# Mutating a minibinder against the histone chaperone ASF1B

Target, human histone chaperone ASF1B: MAKVSVLNVAVLENPSPFHSPFRFEISFECSEALADDLEWKIIYVGSAESEEFDQILDSVLVGPVPAGRHMFVFQADAPNPSLIPETDAVGVTVVLITCTYHGQEFIRVGYYVNNEYLNPELRENPPMKPDFSQLQRNILASNPRVTRFHINWDNNMDRLEAIETQDPSLGCGLPLNCTPIKGLGLPGCIPGLLPENSMDCI

Starting binder, 78 residues: GIEEVKINEDTTNYFDKNSVFIVYKDGEGRKRASLFNSFEDMKEKLSEEEREIVIRALREYLAKRNPELLEEVLAVLQ

The two are predicted to dock like this:
Amino acid sequence: MAKVSVLNVAVLENPSPFHSPFRFEISFECSEALADDLEWKIIYVGSAESEEFDQILDSVLVGPVPAGRHMFVFQADAPNPSLIPETDAVGVTVVLITCTYHGQEFIRVGYYVNNEYLNPELRENPPMKPDFSQLQRNILASNPRVTRFHINWDNNMDRLEAIETQDPSLGCGLPLNCTPIKGLGLPGCIPGLLPENSMDCI
Amino acid sequence: GIEEVKINEDTTNYFDKNSVFIVYKDGEGRKRASLFNSFEDMKEKLSEEEREIVIRALREYLAKRNPELLEEVLAVLQ
Repeated sequence: MAKVSVLNVAVLENPSPFHSPFRFEISFECSEALADDLEWKIIYVGSAESEEFDQILDSVLVGPVPAGRHMFVFQADAPNPSLIPETDAVGVTVVLITCTYHGQEFIRVGYYVNNEYLNPELRENPPMKPDFSQLQRNILASNPRVTRFHINWDNNMDRLEAIETQDPSLGCGLPLNCTPIKGLGLPGCIPGLLPENSMDCI
Repeated sequence: GIEEVKINEDTTNYFDKNSVFIVYKDGEGRKRASLFNSFEDMKEKLSEEEREIVIRALREYLAKRNPELLEEVLAVLQ
């Protein structure tokens, strides 16, 4: 069974201006040659309150993948600021790196991202409309949250089982699993986990 | 066209020396990366036609960016 393990993710050129591209150096090991491509995505979470503000910044199809240890730099343009709610532009949000094989996501690496003004006057008296040209983006690279999912590597089937781990080699940071965290400025889980059962009493 | 060529010259992370990736857009406009374990791996995996295309693109991309790397890659691929 073909397996891919992420060995390391290095955050390059960080901190940076908000409009700078994201650059990640992704190192992974493949235990045997893969028949098909890996798809890597960078996803910017525009608001912790709703996935509707997630922006897929870029995706890349990596393949064919021989057995062994591999590294590549995954670069994506910064998110579109007009699609970010004004109340969520300054402060903490999340960037995600995901990888899928045959449409099945097997890894998700999340980082908290802090956007703040370098100018002390703007930090003290922030404008009502965010000035993205004056925001510094700082990815909290020492605290990645890594979620691994068990998938079927042999064919194109639905994902069999999610196996969540916290990986000390990539740090232990923010909860990126399925439990939503509302009102804390942290990213929530996938929306399909919202409490539909609470509607039964109405 | 090719958007990025990188050869991993650093072996401290236990990667194969001279691992290569090439980032490009395919005919459908999708971003792709091709990974090779070495320059020799590139030579083995690419057809003669593909190799000529890659060599031309490598000259255009690397000639000013990293001429020493270009020379090294061409010594293997040609």

In the starting model, the binder's fourth strand lay along a target strand and its adjoining loop, with binder K31 and A33 making backbone hydrogen bonds to target L61 and G63. Binder side chains met a largely hydrophobic surface that included target F28, V60, L61, V62, M71 and F72, and two acidic target residues, D37 and D58, formed salt bridges with the binder.

All structures and all changes in binding described here were computed by a prediction model, and none was measured. Each mutant was made from the best design available at that point, called the template, and was compared with it. Mutations always refer to the binder.

## 1. R30W/N37D

Given R30W/N37D, the mutant was expected to fall far short of the template in binding the target. Binder R30, on strand 4, had rested against target L61, while binder N37, in a loop, had only grazed target P66, A67, R69 and H70. The mutant could not be placed reliably on the target.

Tryptophan replaced a flexible, charged side chain with a rigid ring system, and aspartate added a negative charge at the rim of the site. Either could have been responsible. The starting design remained the template.

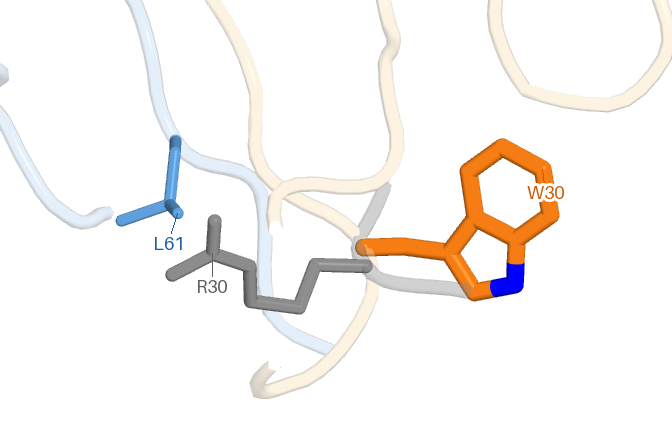
R30W beside target L61, with the mutant overlaid on the earlier pose and, as in all close-ups, the old side chain gray, the new one orange and target residues blue. Throughout, dashed lines are the polar contacts of just the one model drawn; the description keeps to bonds found in a majority of the models.

## 2. R32F

Introducing R32F was predicted to lower binding. Binder R32, on strand 4, had done two jobs: it lay against target L61 and formed a salt bridge with target D37. With phenylalanine there, the model found no dependable binding arrangement.

An aromatic ring could in principle cover a leucine, but it cannot pair with a carboxylate as arginine does. This suggested that hydrophobic contact alone was not enough here. The mutation was dropped.

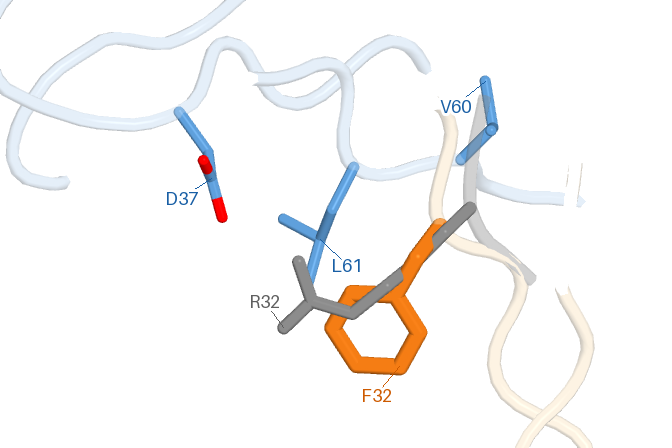
R32F with target D37, V60 and L61.

## 3. F15D

Against the target, the F15D mutant performed about on par with the template in the prediction. Binder F15, on strand 2, had leaned on target R69, H70 and M71, whereas the aspartate made no consistent contact with the target.

Losing an aromatic contact at so little cost implied that this patch contributed little: a residue can touch the target without anchoring the binder. With no gain to carry forward, the template kept F15.

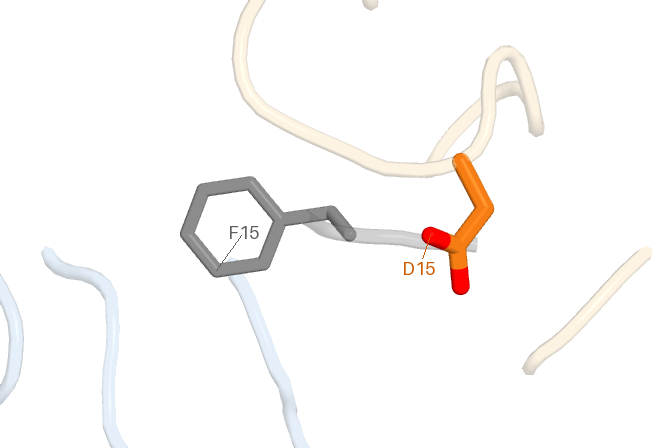
F15D, with the old binder overlaid on the new pose and no target residue near enough to be drawn.

## 4. K31I/R32Q

With K31I/R32Q, the mutant was expected to bind far less well than the template. Binder K31 had been well connected, with a salt bridge to target D58, packing against D58 and V60, and hydrogen bonds to the backbones of L61 and Q75. Its neighbor R32 had paired with target D37. No reliable complex emerged for the mutant.

Isoleucine suits a strand and glutamine can donate hydrogen bonds, but neither is charged. Removing both salt bridges together was a likely cause, although the share of each mutation was unresolved. Neither was kept.

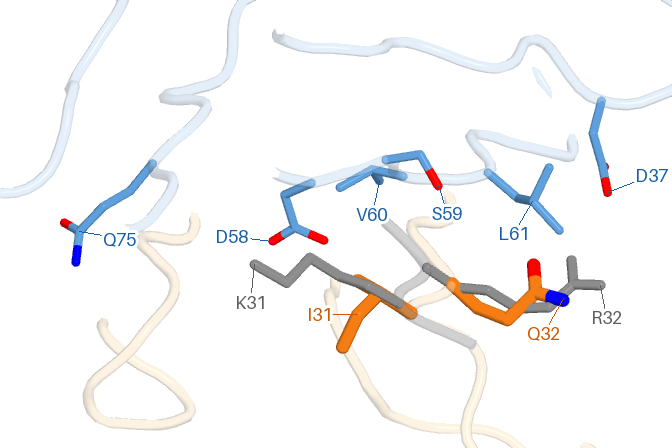
K31I/R32Q with target D37, D58, S59, V60, L61 and Q75.

## 5. K31L/L35Y

Introducing K31L/L35Y sharply lowered predicted binding. Binder L35, further along strand 4, had nestled against target F28, V62 and H70, and K31 had supplied the charge opposite target D58. The mutant's position on the target was left uncertain.

Leucine at 31 could not form the salt bridge, and tyrosine at 35 brought a longer, flat side chain with a hydroxyl into a mostly nonpolar spot. Both were plausible liabilities, and this pair did not separate them. The template was unchanged.

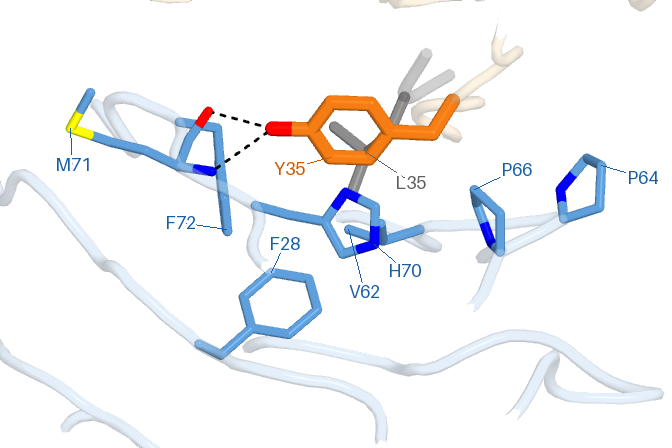
The L35Y mutation with target F28, V62, P64, P66, H70, M71 and F72.

## 6. K31R/R32H

The K31R/R32H mutant performed far worse than the template in modelled binding. The original lysine and arginine had reached target D58 and D37 respectively, and the new pair yielded no trustworthy pose.

Arginine preserved the charge at 31, though with a larger head group. Histidine at 32 is shorter than arginine and mostly neutral at physiological pH, so it probably could not maintain the bridge to target D37. That reading agreed with R32F, but it left open whether K31R alone would be tolerated. Both mutations were discarded.

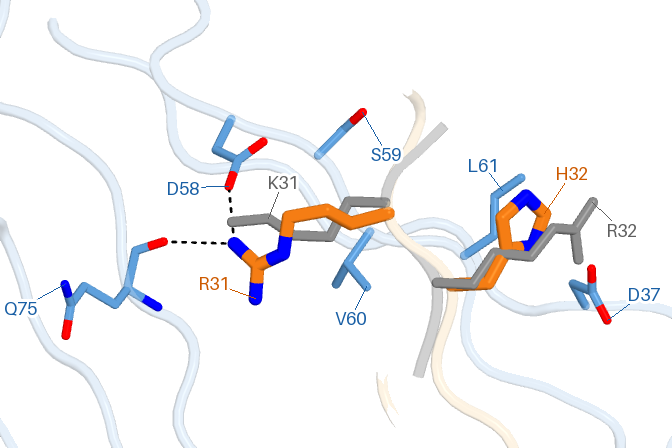
K31R/R32H with target D37, D58, S59, V60, L61 and Q75.

## 7. E4V/A33F

Given E4V/A33F, predicted binding fell far below that of the template. Binder E4, on strand 1, had made no lasting target contact. Binder A33 sat in the middle of the strand pairing, hydrogen bonding through its backbone to target L61 and G63 and touching V62 with its methyl group. The model could not settle on a pose for the mutant.

A rigid phenyl ring may have fitted poorly between the paired strands and nearby target side chains. An indirect effect of E4V could not be excluded, however. The starting design stayed as the template.

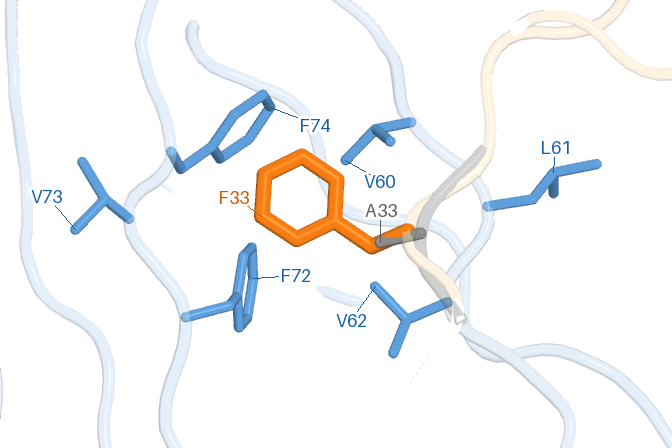
The A33F mutation with target V60, L61, V62, F72, V73 and F74.

## 8. F21Y/A57K

Introducing F21Y/A57K was predicted to raise binding. Binder F21, on strand 3, had packed against target F72. Tyrosine preserved that contact and added a hydrogen bond to the backbone of target V73. Binder position 57, on helix 2, had no persistent target contact as either alanine or lysine.

A hydroxyl can satisfy an exposed backbone group without giving up aromatic packing, which made F21Y the more visible explanation. The mutations were not tested separately, so the gain belonged to the pair. This mutant became the template.

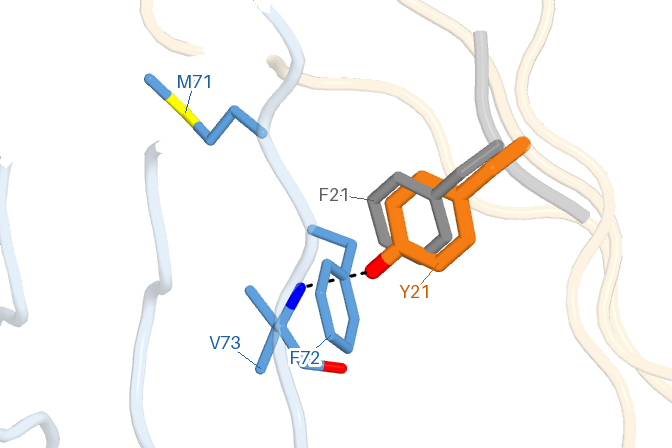
The F21Y mutation with target M71, F72 and V73.

## 9. Y21K

Against the target, the Y21K mutant was predicted to perform worse than the new template. Like the tyrosine, the lysine lay against target F72 and hydrogen bonded to the backbone of V73, so the contacts alone did not explain the loss.

One possibility was that a flexible chain covers F72 less effectively than a ring, and that a charged amine costs more to take out of water. Y21 was retained.

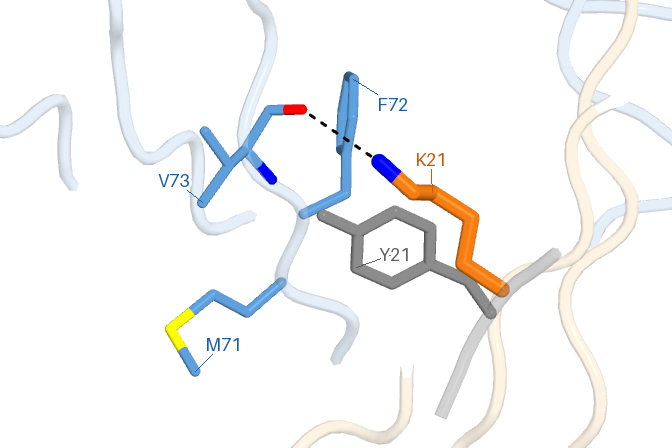
Y21K with target M71, F72 and V73.

## 10. Y21F/L35Y

Given Y21F/L35Y, the mutant was expected to trail the template by a wide margin. The reversion at binder position 21 removed the hydroxyl available to target V73, and tyrosine again replaced the leucine that had met target F28, V62 and H70. No convincing complex was obtained.

Phenylalanine at 21 had supported a defined pose in the starting design, and both mutants carrying L35Y lacked one. Suspicion therefore fell on tyrosine at 35, though it was never tried alone. Neither mutation was adopted.

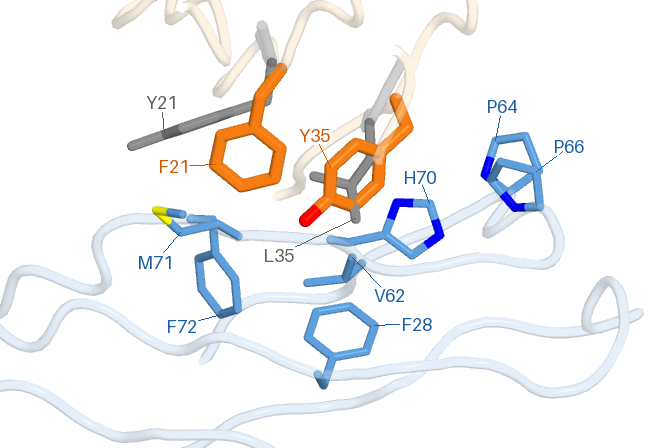
Y21F/L35Y with target F28, V62, P64, P66, H70, M71 and F72.

## 11. R32N/A33D

Introducing R32N/A33D caused a large drop in predicted binding. In the template, binder R32 bridged to target D37 and lay on L61, while A33 paired with the backbones of target L61 and G63. The mutant had no well-defined pose.

Asparagine lacks arginine's reach and charge. Aspartate is a poor strand former and would put a carboxylate beside target valines. Either change could have disrupted this central stretch, and the template stood.

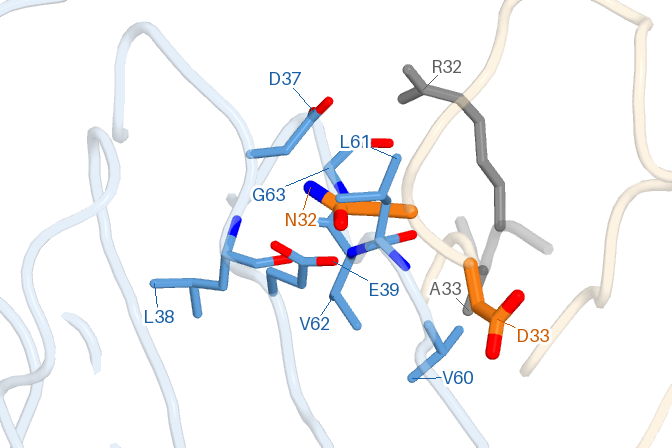
R32N/A33D, overlaid on the earlier pose, with target D37, L38, E39, V60, L61, V62 and G63.

## 12. A33G

The A33G mutant performed worse than the template in computed binding. Glycine kept both backbone hydrogen bonds, to target L61 and G63. Elsewhere, binder K6 no longer sat close to the like-charged target R23, a change that should have helped if anything.

The contacts thus offered no clear reason for the decline. Glycine may have loosened the strand, and it left no side chain facing a hydrophobic surface. The mutation was not kept.

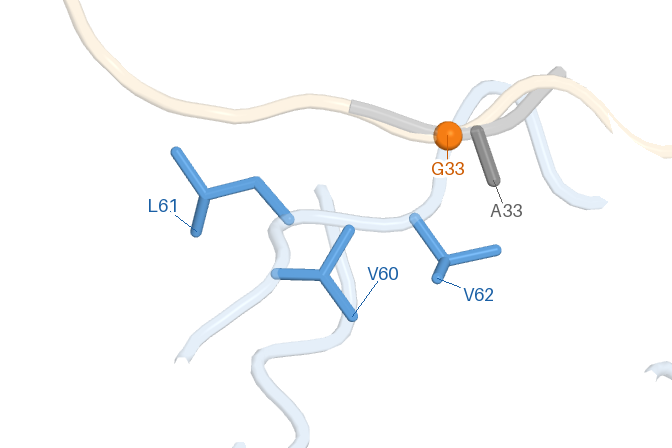
A33G with target V60, L61 and V62.

## 13. R32S

Given R32S, the mutant was expected to fall well short of the template. Serine is too short to reproduce either the salt bridge to target D37 or the packing along L61, and the binder could no longer be positioned with confidence.

This single mutation showed the importance of binder R32 directly. Its predicted penalty was larger than that of R32F on the earlier template, perhaps because phenylalanine at least retained nonpolar bulk. R32 stayed.

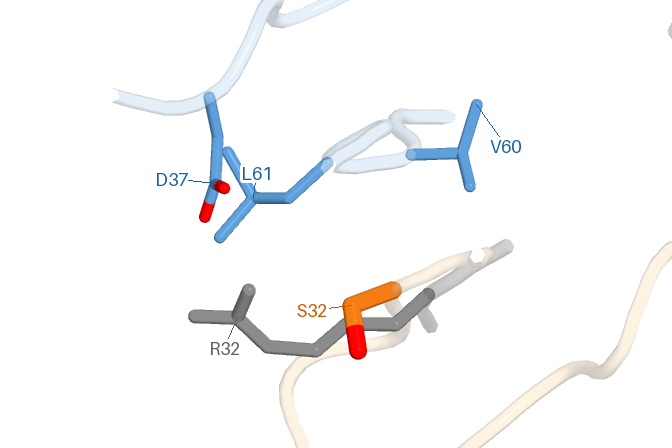
R32S with target D37, V60 and L61.

## 14. A33L

Introducing A33L was predicted to strengthen binding. In the template, binder A33 had contributed only its backbone hydrogen bonds to target L61 and G63. Leucine kept these and also packed against target V62 and F72.

The likely explanation was that leucine filled hydrophobic space that alanine and glycine left empty. The earlier phenylalanine result, although confounded by E4V, hinted that shape mattered as well as size. The A33L mutant became the template.

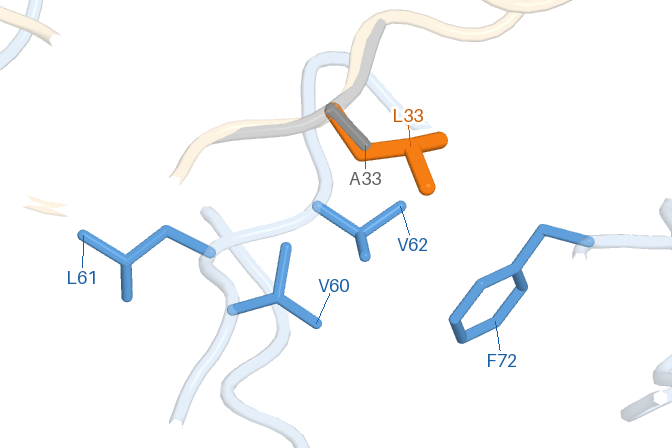
A33L with target V60, L61, V62 and F72.

## 15. S34A

Against the target, the S34A mutant was predicted to outperform the template. Binder position 34, on strand 4, only brushed target G63 both before and after the mutation, but the binder as a whole shifted its pose.

The local contacts did not account for the gain. Removing a hydroxyl may have eased the approach of nonpolar target residues such as I190, although that was only an inference. S34A was carried forward.

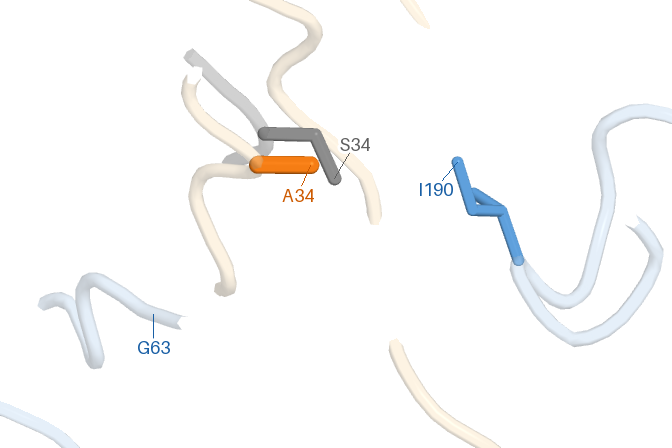
S34A with target G63 and I190, with the old binder overlaid on the new pose.

## The resulting design

The best design overall carried F21Y/A33L/S34A/A57K. It was predicted to bind far better than the starting design, with a confidently modelled interface.

Final binder: GIEEVKINEDTTNYFDKNSVYIVYKDGEGRKRLALFNSFEDMKEKLSEEEREIVIRKLREYLAKRNPELLEEVLAVLQ

The strand pairing and both salt bridges persisted, and binder L35 now lay against target V62, V65, P66 and H70. The model also placed a loop near the target's C terminus against the binder. Binder Y24 met target I190 and P191, binder N8 hydrogen bonded to the backbone of target G192, and binder K45 touched target L184. Binder I7, E49, E50 and I53 together covered target L193 and L194. No mutant tested these additional contacts directly.

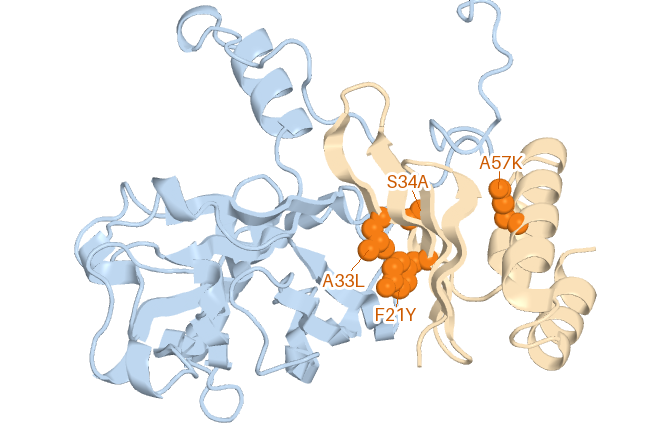
The final complex, with the target pale blue, the binder pale orange and the side chains that differ from the start shown as orange spheres.

## What the predictions favor for ASF1B

The predictions favored a binder strand paired with the backbone of target L61 and G63, carrying long basic side chains followed by aliphatic ones. Arginine at binder position 32, reaching target D37 across L61, was the best-supported requirement, since every replacement lowered predicted binding. Lysine at 31, opposite target D58, also appeared worth preserving, although it was only ever changed alongside another residue.

Leucine was favored at binder position 33, against target V62 and F72, and was the safer choice at 35. Alanine was preferred to serine at 34. At 21, the predictions favored tyrosine, which offered a ring to target F72 and a hydroxyl to the V73 backbone, though its advantage over phenylalanine was seen together with A57K. Binder position 15 tolerated the loss of its ring.

The changes to avoid were removing the charge at 32, glycine at 33 and lysine at 21. On the weaker evidence of double mutants, the predictions also disfavored nonpolar residues at 31, phenylalanine or aspartate at 33, tyrosine at 35 and the R30W/N37D pair.